Researcher: The target is a pyridoxamine 5'-phosphate oxidase family protein from Propioniciclava, possibly just one domain of it: MIPGYFVTIDADECLRLLGEGTIGRVAWVSSRGLQVLPVSYTLVGDAVVFTVAEGTILGELSRPTKVAFEVDDLDTQTATGWSVLAQGETTPFAGDKEALKSLPWVPGHQDIPIAVELSFLAGRSVSAESD

The starting nanobody, numbered sequentially along its chain, is: QVQLQESGGGLVQAGGSLRLSCAASGTTISSARSGWYRQAPGKEREFVATILSTGFPLYADSVKGRFTISRDNAKNTVYLQMNSLKPEDTAVYYCAVLELTVSGKKYWGQGTQVTVSS

The predicted pose of the binder on its target:
């Protein structure tokens, strides 16, 4: 019998899962209190990359900011899934802009690409006890 | 052509230490993700440690606190310091280098045997 519970995910698997995801949540202590907001992202090398728009609360991340970044895929029908927590500091994205083709783009907006260089990574898989 | 040459394996008593080296040619380690994997007989290859292109290390839970990954960019070489070795650490250890490009290629070394006797 395999009990239902959390299982820690090794760092290599966390990197793989992070590389397959497309939407995550960035959290930080903002000028207006603690924020958690969804963003589309891509993993470029060893950095989480997403765009922010000036004039929004997310725009604060264009300055160096300590953040947490979370990605998950939870299936309520099977009661299984996984989550990955990453941490790092924001910096301007200085890599090849071609790597950003998968990110959503709004015509006429001034979006700033932001990189979070990974300095912490942890993950858990979740399963229901049924076996 | 990218080549990875592991060295430093051998036979050691439980509780002992070994230091593995992986010398790379044909690719630049300072801009890559480099790591160590291991494979015991009859088992699948498993993750041991990786060092991100930033220099930040990540470890499998089974080796945390006992193993240390590092690199020397001037020598284009990745190291694995293995302390407090246990019989379950017995495996062929493989160096791997992942080029961090859009289509990224992963390269493997030939492996070096580590045997830990009880």
């Amino acid at each position: 019998m395999i009990p239902g519970y959390f299982v820690t995910i090794d760092a290599d698997e966390c990197l793989r899962l992070l590389g397959e995801g497309t939407i995550g949540r960035v959290a930080w202590v903002s000028s207006r209190g603690l924020q958690v907001l969804p963003v589309s992202y891509t993993l470029v090398g060893d950095a989480v990359v997403f765009t922010v728009a000036e004039g929004t609360i997310l725009g604060e991340l264009s300055r160096p900011t300590k953040v947490a970044f979370e990605v998950d895929d939870l299936d309520t029908q099977t009661a299984t899934g996984w989550s990955v927590l990453a941490q790092g500091e924001t910096t301007p994205f200085a890599g090849d802009k071609e790597a950003l083709k998968s990110l959503p783009w709004v015509p006429g907006h001034q979006d700033i690409p932001i990189a979070v260089e990974l300095s912490f990574l942890a993950g858990r898989s979740v399963s229901a006890e049924s076996d | 052509q990218v080549q990875l040459q592991e060295s430093g394996g051998g036979l050691v008593q439980a509780g002992g230490s070994l230091r593995l080296s992986c010398a790379a040619s044909g690719t630049t380690i300072s801009s890559a993700r480099s790591g160590w994997y291991r494979q015991a007989p009859g088992k699948e290859r498993e993750f041991v440690a990786t060092i991100l292109s930033t220099g930040f290390p990540l470890y499998a839970d089974s080796v945390k606190g006992r193993f240390t990954i590092s690199r020397d960019n001037a020598k284009n070489t990745v190291y694995l310091q293995m302390n407090s070795l246990k019989p379950e650490d017995t495996a062929v250890y493989y160096c791997a280098v992942l080029e961090l490009t859009v289509s990224g290629k992963k390269y493997w070394g030939q492996g070096t045997q580590v045997t830990v006797s009880s």

How does it sit?

Modeller: Binder R33, in CDR1, forms a salt bridge with target loop residue D46, hydrogen-bonds to the G45 backbone and leans on helix residue L15. In CDR2, S53 hydrogen-bonds to D46 beside L52, while T54, F56 and L58 follow the target's E117 to L121 strand. Framework residues Y37 and F47 meet the helix around D12, and CDR3's L100 touches G45. All structures and outcomes here come from computation, not measurement.

Researcher: What does the first round's mutation, L58->I, do?

Modeller: It ranks worse than the start. Binder L58 nestles among target A11, L15 and L121, whereas the isoleucine variant cannot be placed reliably. Branching nearer the backbone may suit that hydrophobic patch less well.

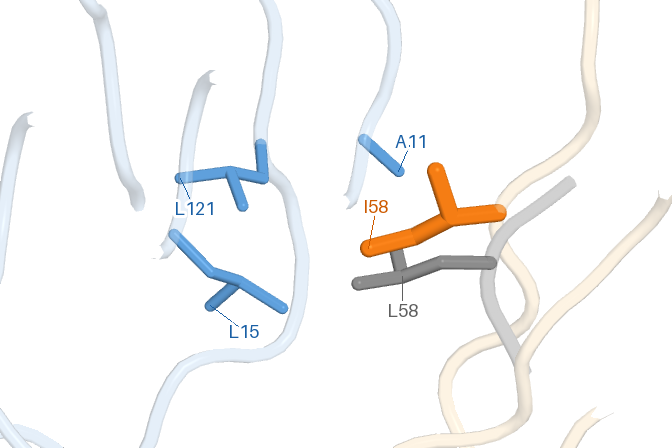
L58->I near target A11, L15 and L121, with the old side chain gray, the new one orange and target residues blue. Dashes in these pictures mark polar contacts in a single prediction; the text counts only contacts that most of the models share.

Researcher: And F56->Y?

Modeller: The ranking is essentially unchanged, so F56 stays. Both rings lie against target S119 and F120. Tyrosine adds a hydrogen bond to the S119 backbone, which may only repay the cost of taking its hydroxyl out of water.

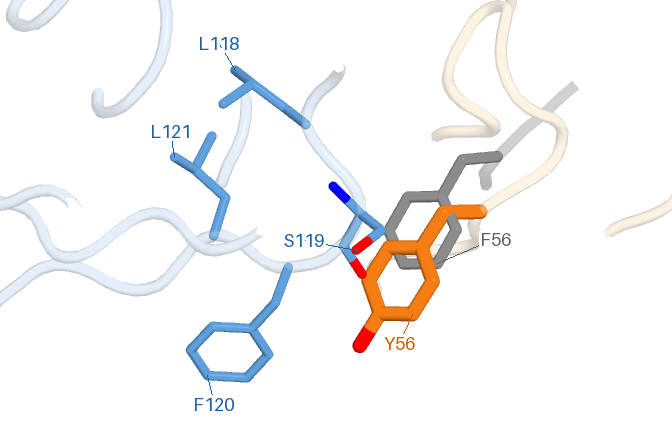
F56->Y beside target L118 to L121.

Researcher: How does R33->K fare?

Modeller: It is far inferior by the score. Arginine engages target L15, G45 and D46 together, while the lysine variant's position is uncertain. The charge is retained, so arginine's reach and flat, hydrogen-bonding tip probably matter too.

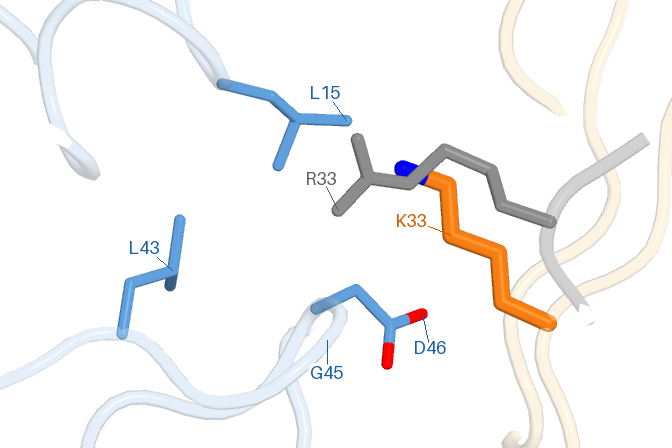
R33->K near target L15, G45 and D46.

Researcher: What about R33->S with T54->S?

Modeller: The pair ranks much worse, with no dependable pose. Serine cannot replace arginine's salt bridge to target D46, and it lacks the methyl of T54, which touches target E117. This round cannot separate the effects.

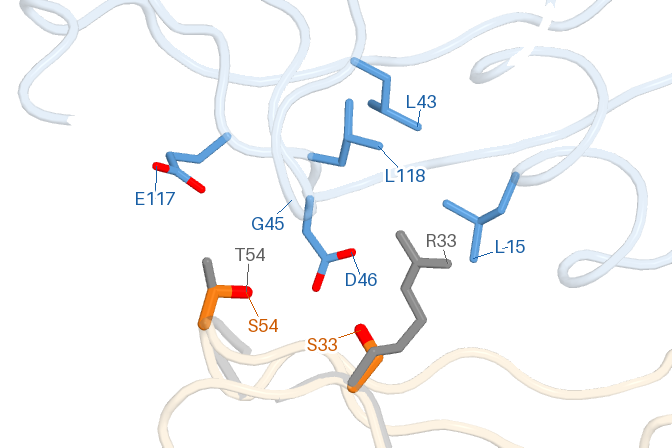
R33->S and T54->S, laid onto the earlier pose, near target L15, D46 and E117.

Researcher: And T50->I with L100->K?

Modeller: Together they are predicted to diminish binding. Binder T50, in CDR2, only grazes target L15, and L100 rests on G45. One mutation adds hydrophobic bulk and the other a charge, but the new contacts are too uncertain to blame either.

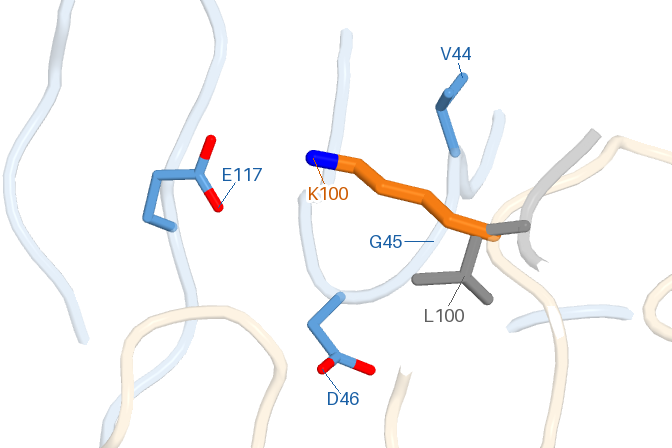
L100->K beside target V44, G45 and D46.

Researcher: What happens with F56->L?

Modeller: It ranks better and becomes the running best. Leucine keeps the contacts with target S119 and F120 and adds L118. A smaller, flexible hydrophobic side chain may settle against this strand more closely than a ring.

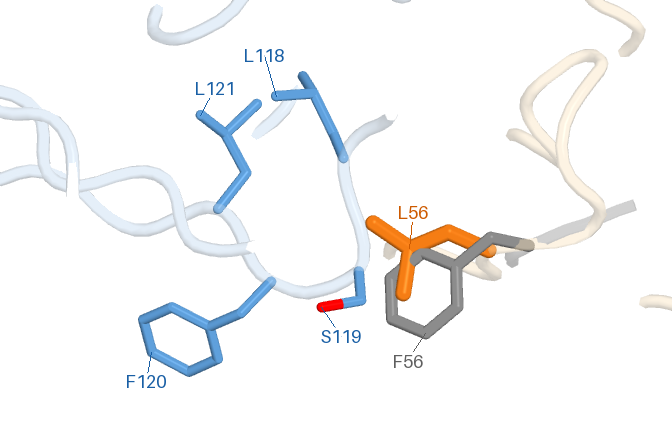
F56->L beside target L118 to L121.

Researcher: How about L52->Y?

Modeller: That is far inferior to the running best by the score. Binder L52 now sits among target L15, D46 and L118, and the tyrosine variant finds no convincing placement. The space may be too tight for a ring.

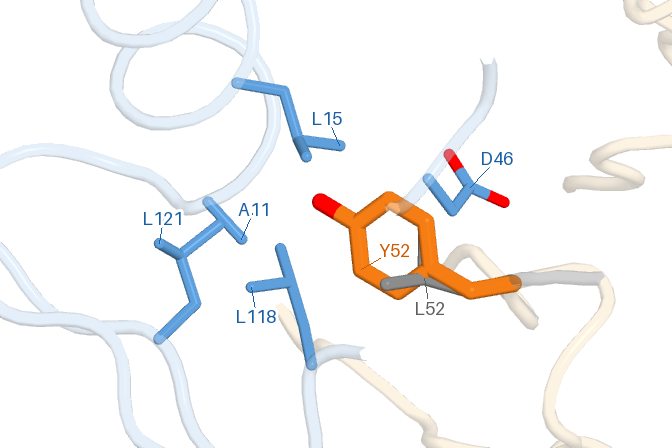
L52->Y, laid onto the earlier pose, near target L15, D46 and L118.

Researcher: And R33->S alone?

Modeller: Predicted binding falls sharply, and the pose becomes unreliable. Serine is too short and lacks the charge to reproduce arginine's links to target L15, G45 and D46. This mutation could account for the earlier pair's result, leaving T54->S unresolved.

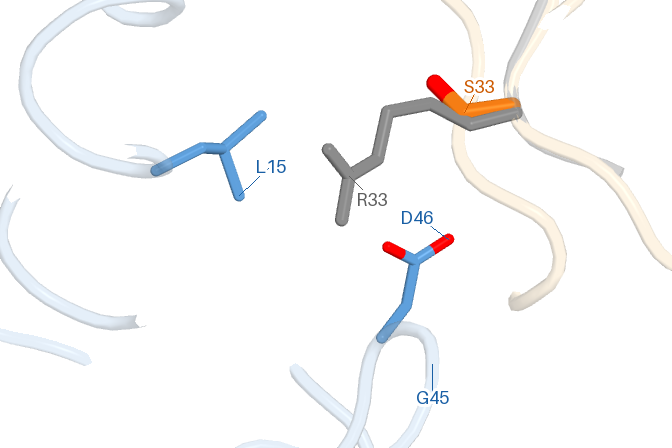
R33->S, laid onto the earlier pose, near target L15, G45 and D46.

Researcher: What comes of S53->E with L100->I?

Modeller: They rank far worse, with no clear arrangement on the target. Binder S53 hydrogen-bonds to target D46 through both backbone and side chain, so glutamate there would bring like charges together. Isoleucine could also disturb the contact with G45, and neither effect is isolated.

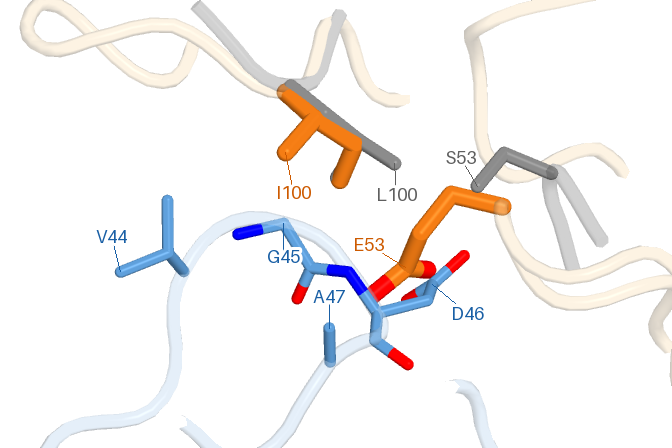
S53->E and L100->I, laid onto the earlier pose, near target V44 to A47.

Researcher: And L52->F?

Modeller: By the score it is greatly inferior. No trustworthy pose replaces leucine's fit among target L15, D46 and L118. Since phenylalanine has no hydroxyl, the ring itself is the likely difficulty for tyrosine too.

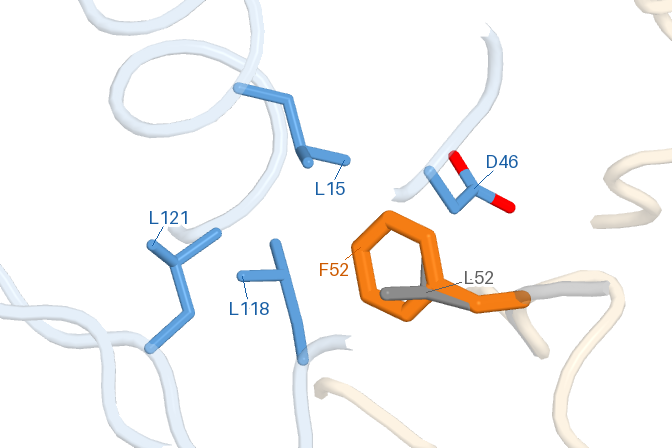
L52->F, laid onto the earlier pose, near target L15, D46 and L118.

Researcher: What does L52->I do?

Modeller: It is predicted to boost binding and joins L56 in the running best. Isoleucine keeps target L15 and D46 but leaves L118, while binder F47 gains target D10. Elsewhere, R33 loses its hydrogen bond to G45, T54 leaves E117 and L56 leaves F120. The interface seems to shift a little, and these contacts do not explain the gain.

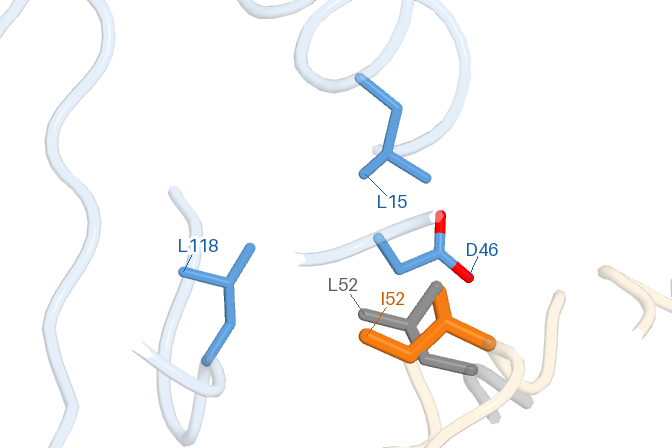
L52->I among target L15, D46 and L118.

Researcher: How do S53->H and L58->Y fare together?

Modeller: They rank much worse than the running best, and their placement is doubtful. Rings replace both the small serine bonded to target D46 and the leucine against A11 and L121. Either could crowd the interface.

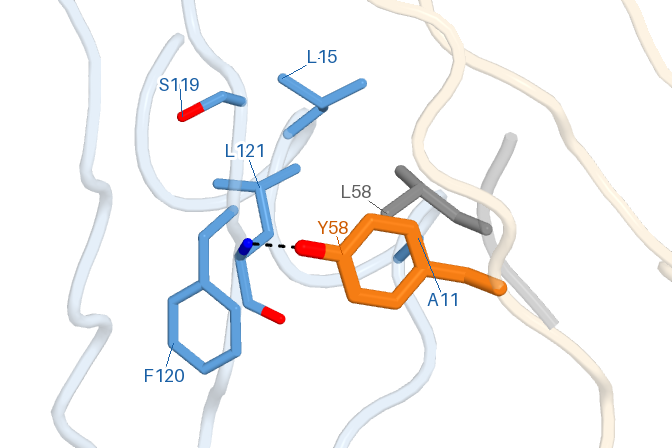
L58->Y near target A11, L15 and L121.

Researcher: And S53->H by itself?

Modeller: It is far inferior by the score. Histidine, like serine, hydrogen-bonds to target D46 through backbone and side chain, and also presses against it. The contacts don't account for the drop, though the larger ring may fit awkwardly. This mutation could explain the previous round, so L58->Y remains unjudged.

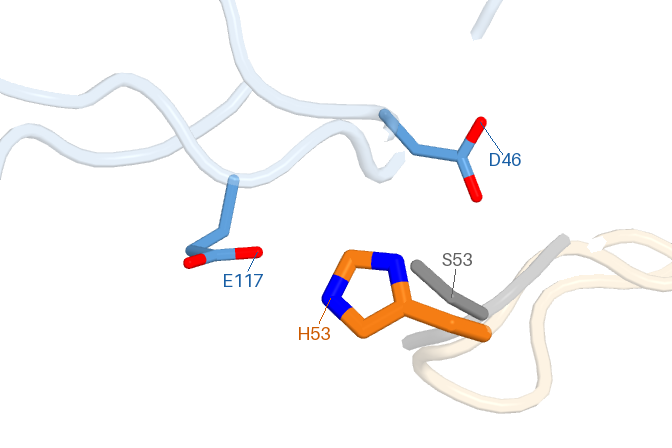
S53->H near target D46 and E117.

Researcher: What about S53->Y with L56->F?

Modeller: The combination is predicted to diminish binding greatly, and no pose is convincing. It puts a large ring where serine bonds to target D46 and reverses the favorable mutation beside L118 and S119. Both may contribute.

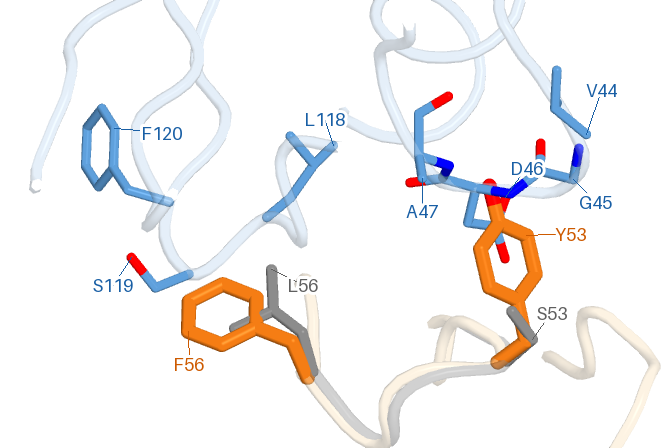
S53->Y and L56->F, laid onto the earlier pose, near target D46, L118 and S119.

Researcher: And L56->I?

Modeller: It ranks far worse. Leucine lies against target L118 and S119, but the isoleucine variant cannot be positioned with confidence. Leucine, phenylalanine and tyrosine all branch farther from the backbone, which may be what this position requires.

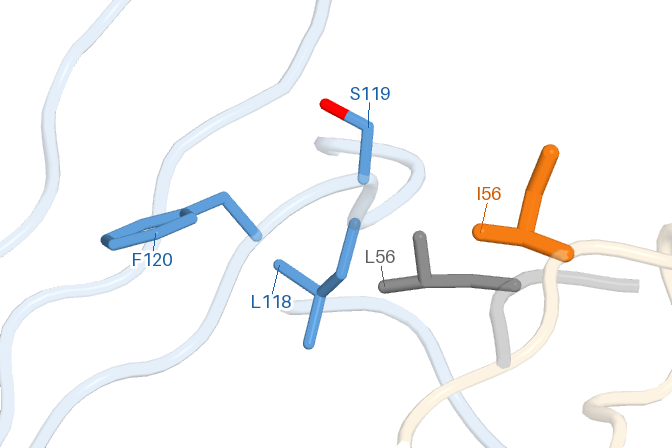
L56->I beside target L118, S119 and F120.

Researcher: What happens with I29->V and T54->N?

Modeller: The pair is superior by the score, and both are carried forward. Binder position 29, in CDR1, has no lasting target contact before or after. T54 only brushes target L118, whereas asparagine hydrogen-bonds to its backbone. That bond is a plausible reason for the gain, but neither mutation appears alone.

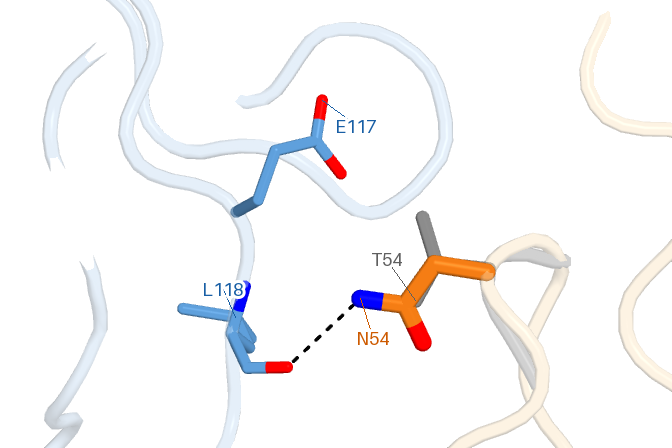
T54->N beside target E117 and L118.

Researcher: Which design is best overall?

Modeller: The one carrying I29->V, L52->I, T54->N and F56->L, which ranks far better than the start and has a confidently predicted interface: QVQLQESGGGLVQAGGSLRLSCAASGTTVSSARSGWYRQAPGKEREFVATIISNGLPLYADSVKGRFTISRDNAKNTVYLQMNSLKPEDTAVYYCAVLELTVSGKKYWGQGTQVTVSS

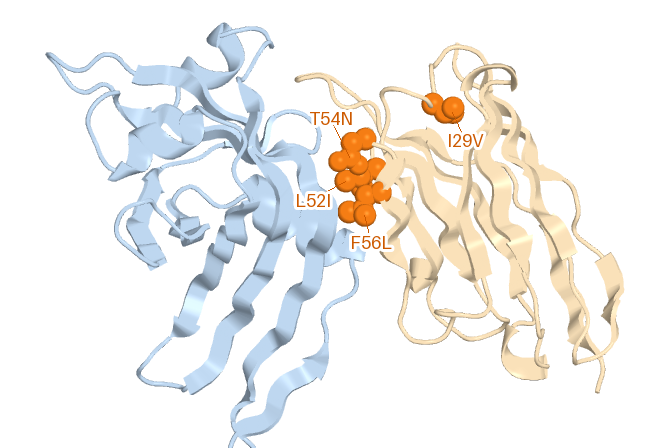
The final complex, with the target pale blue, the binder pale orange and side chains that differ from the start as orange spheres.

Researcher: What does this target want from a binder?

Modeller: Around target D46, the predictions favor arginine at binder position 33 for the salt bridge and a small hydrogen-bonding serine at 53. Along the target strand, they favor aliphatic side chains of particular shapes: isoleucine at 52, against D46 and L118 in the final model, leucine at 56 against L118 and S119, and leucine at 58 against A11 and L121. Asparagine at 54 offers a bond to the strand's backbone, though its benefit is seen only alongside V29. Binder Y37 and F47 cover the region of target D10 to D12, and L100 meets G45, but their individual importance is unknown.

The predictions argue against lysine or serine at 33, rings at 52, histidine at 53 and, less certainly, glutamate or tyrosine there. They also disfavor isoleucine at 56 or 58, even though that same swap from leucine is favorable at 52.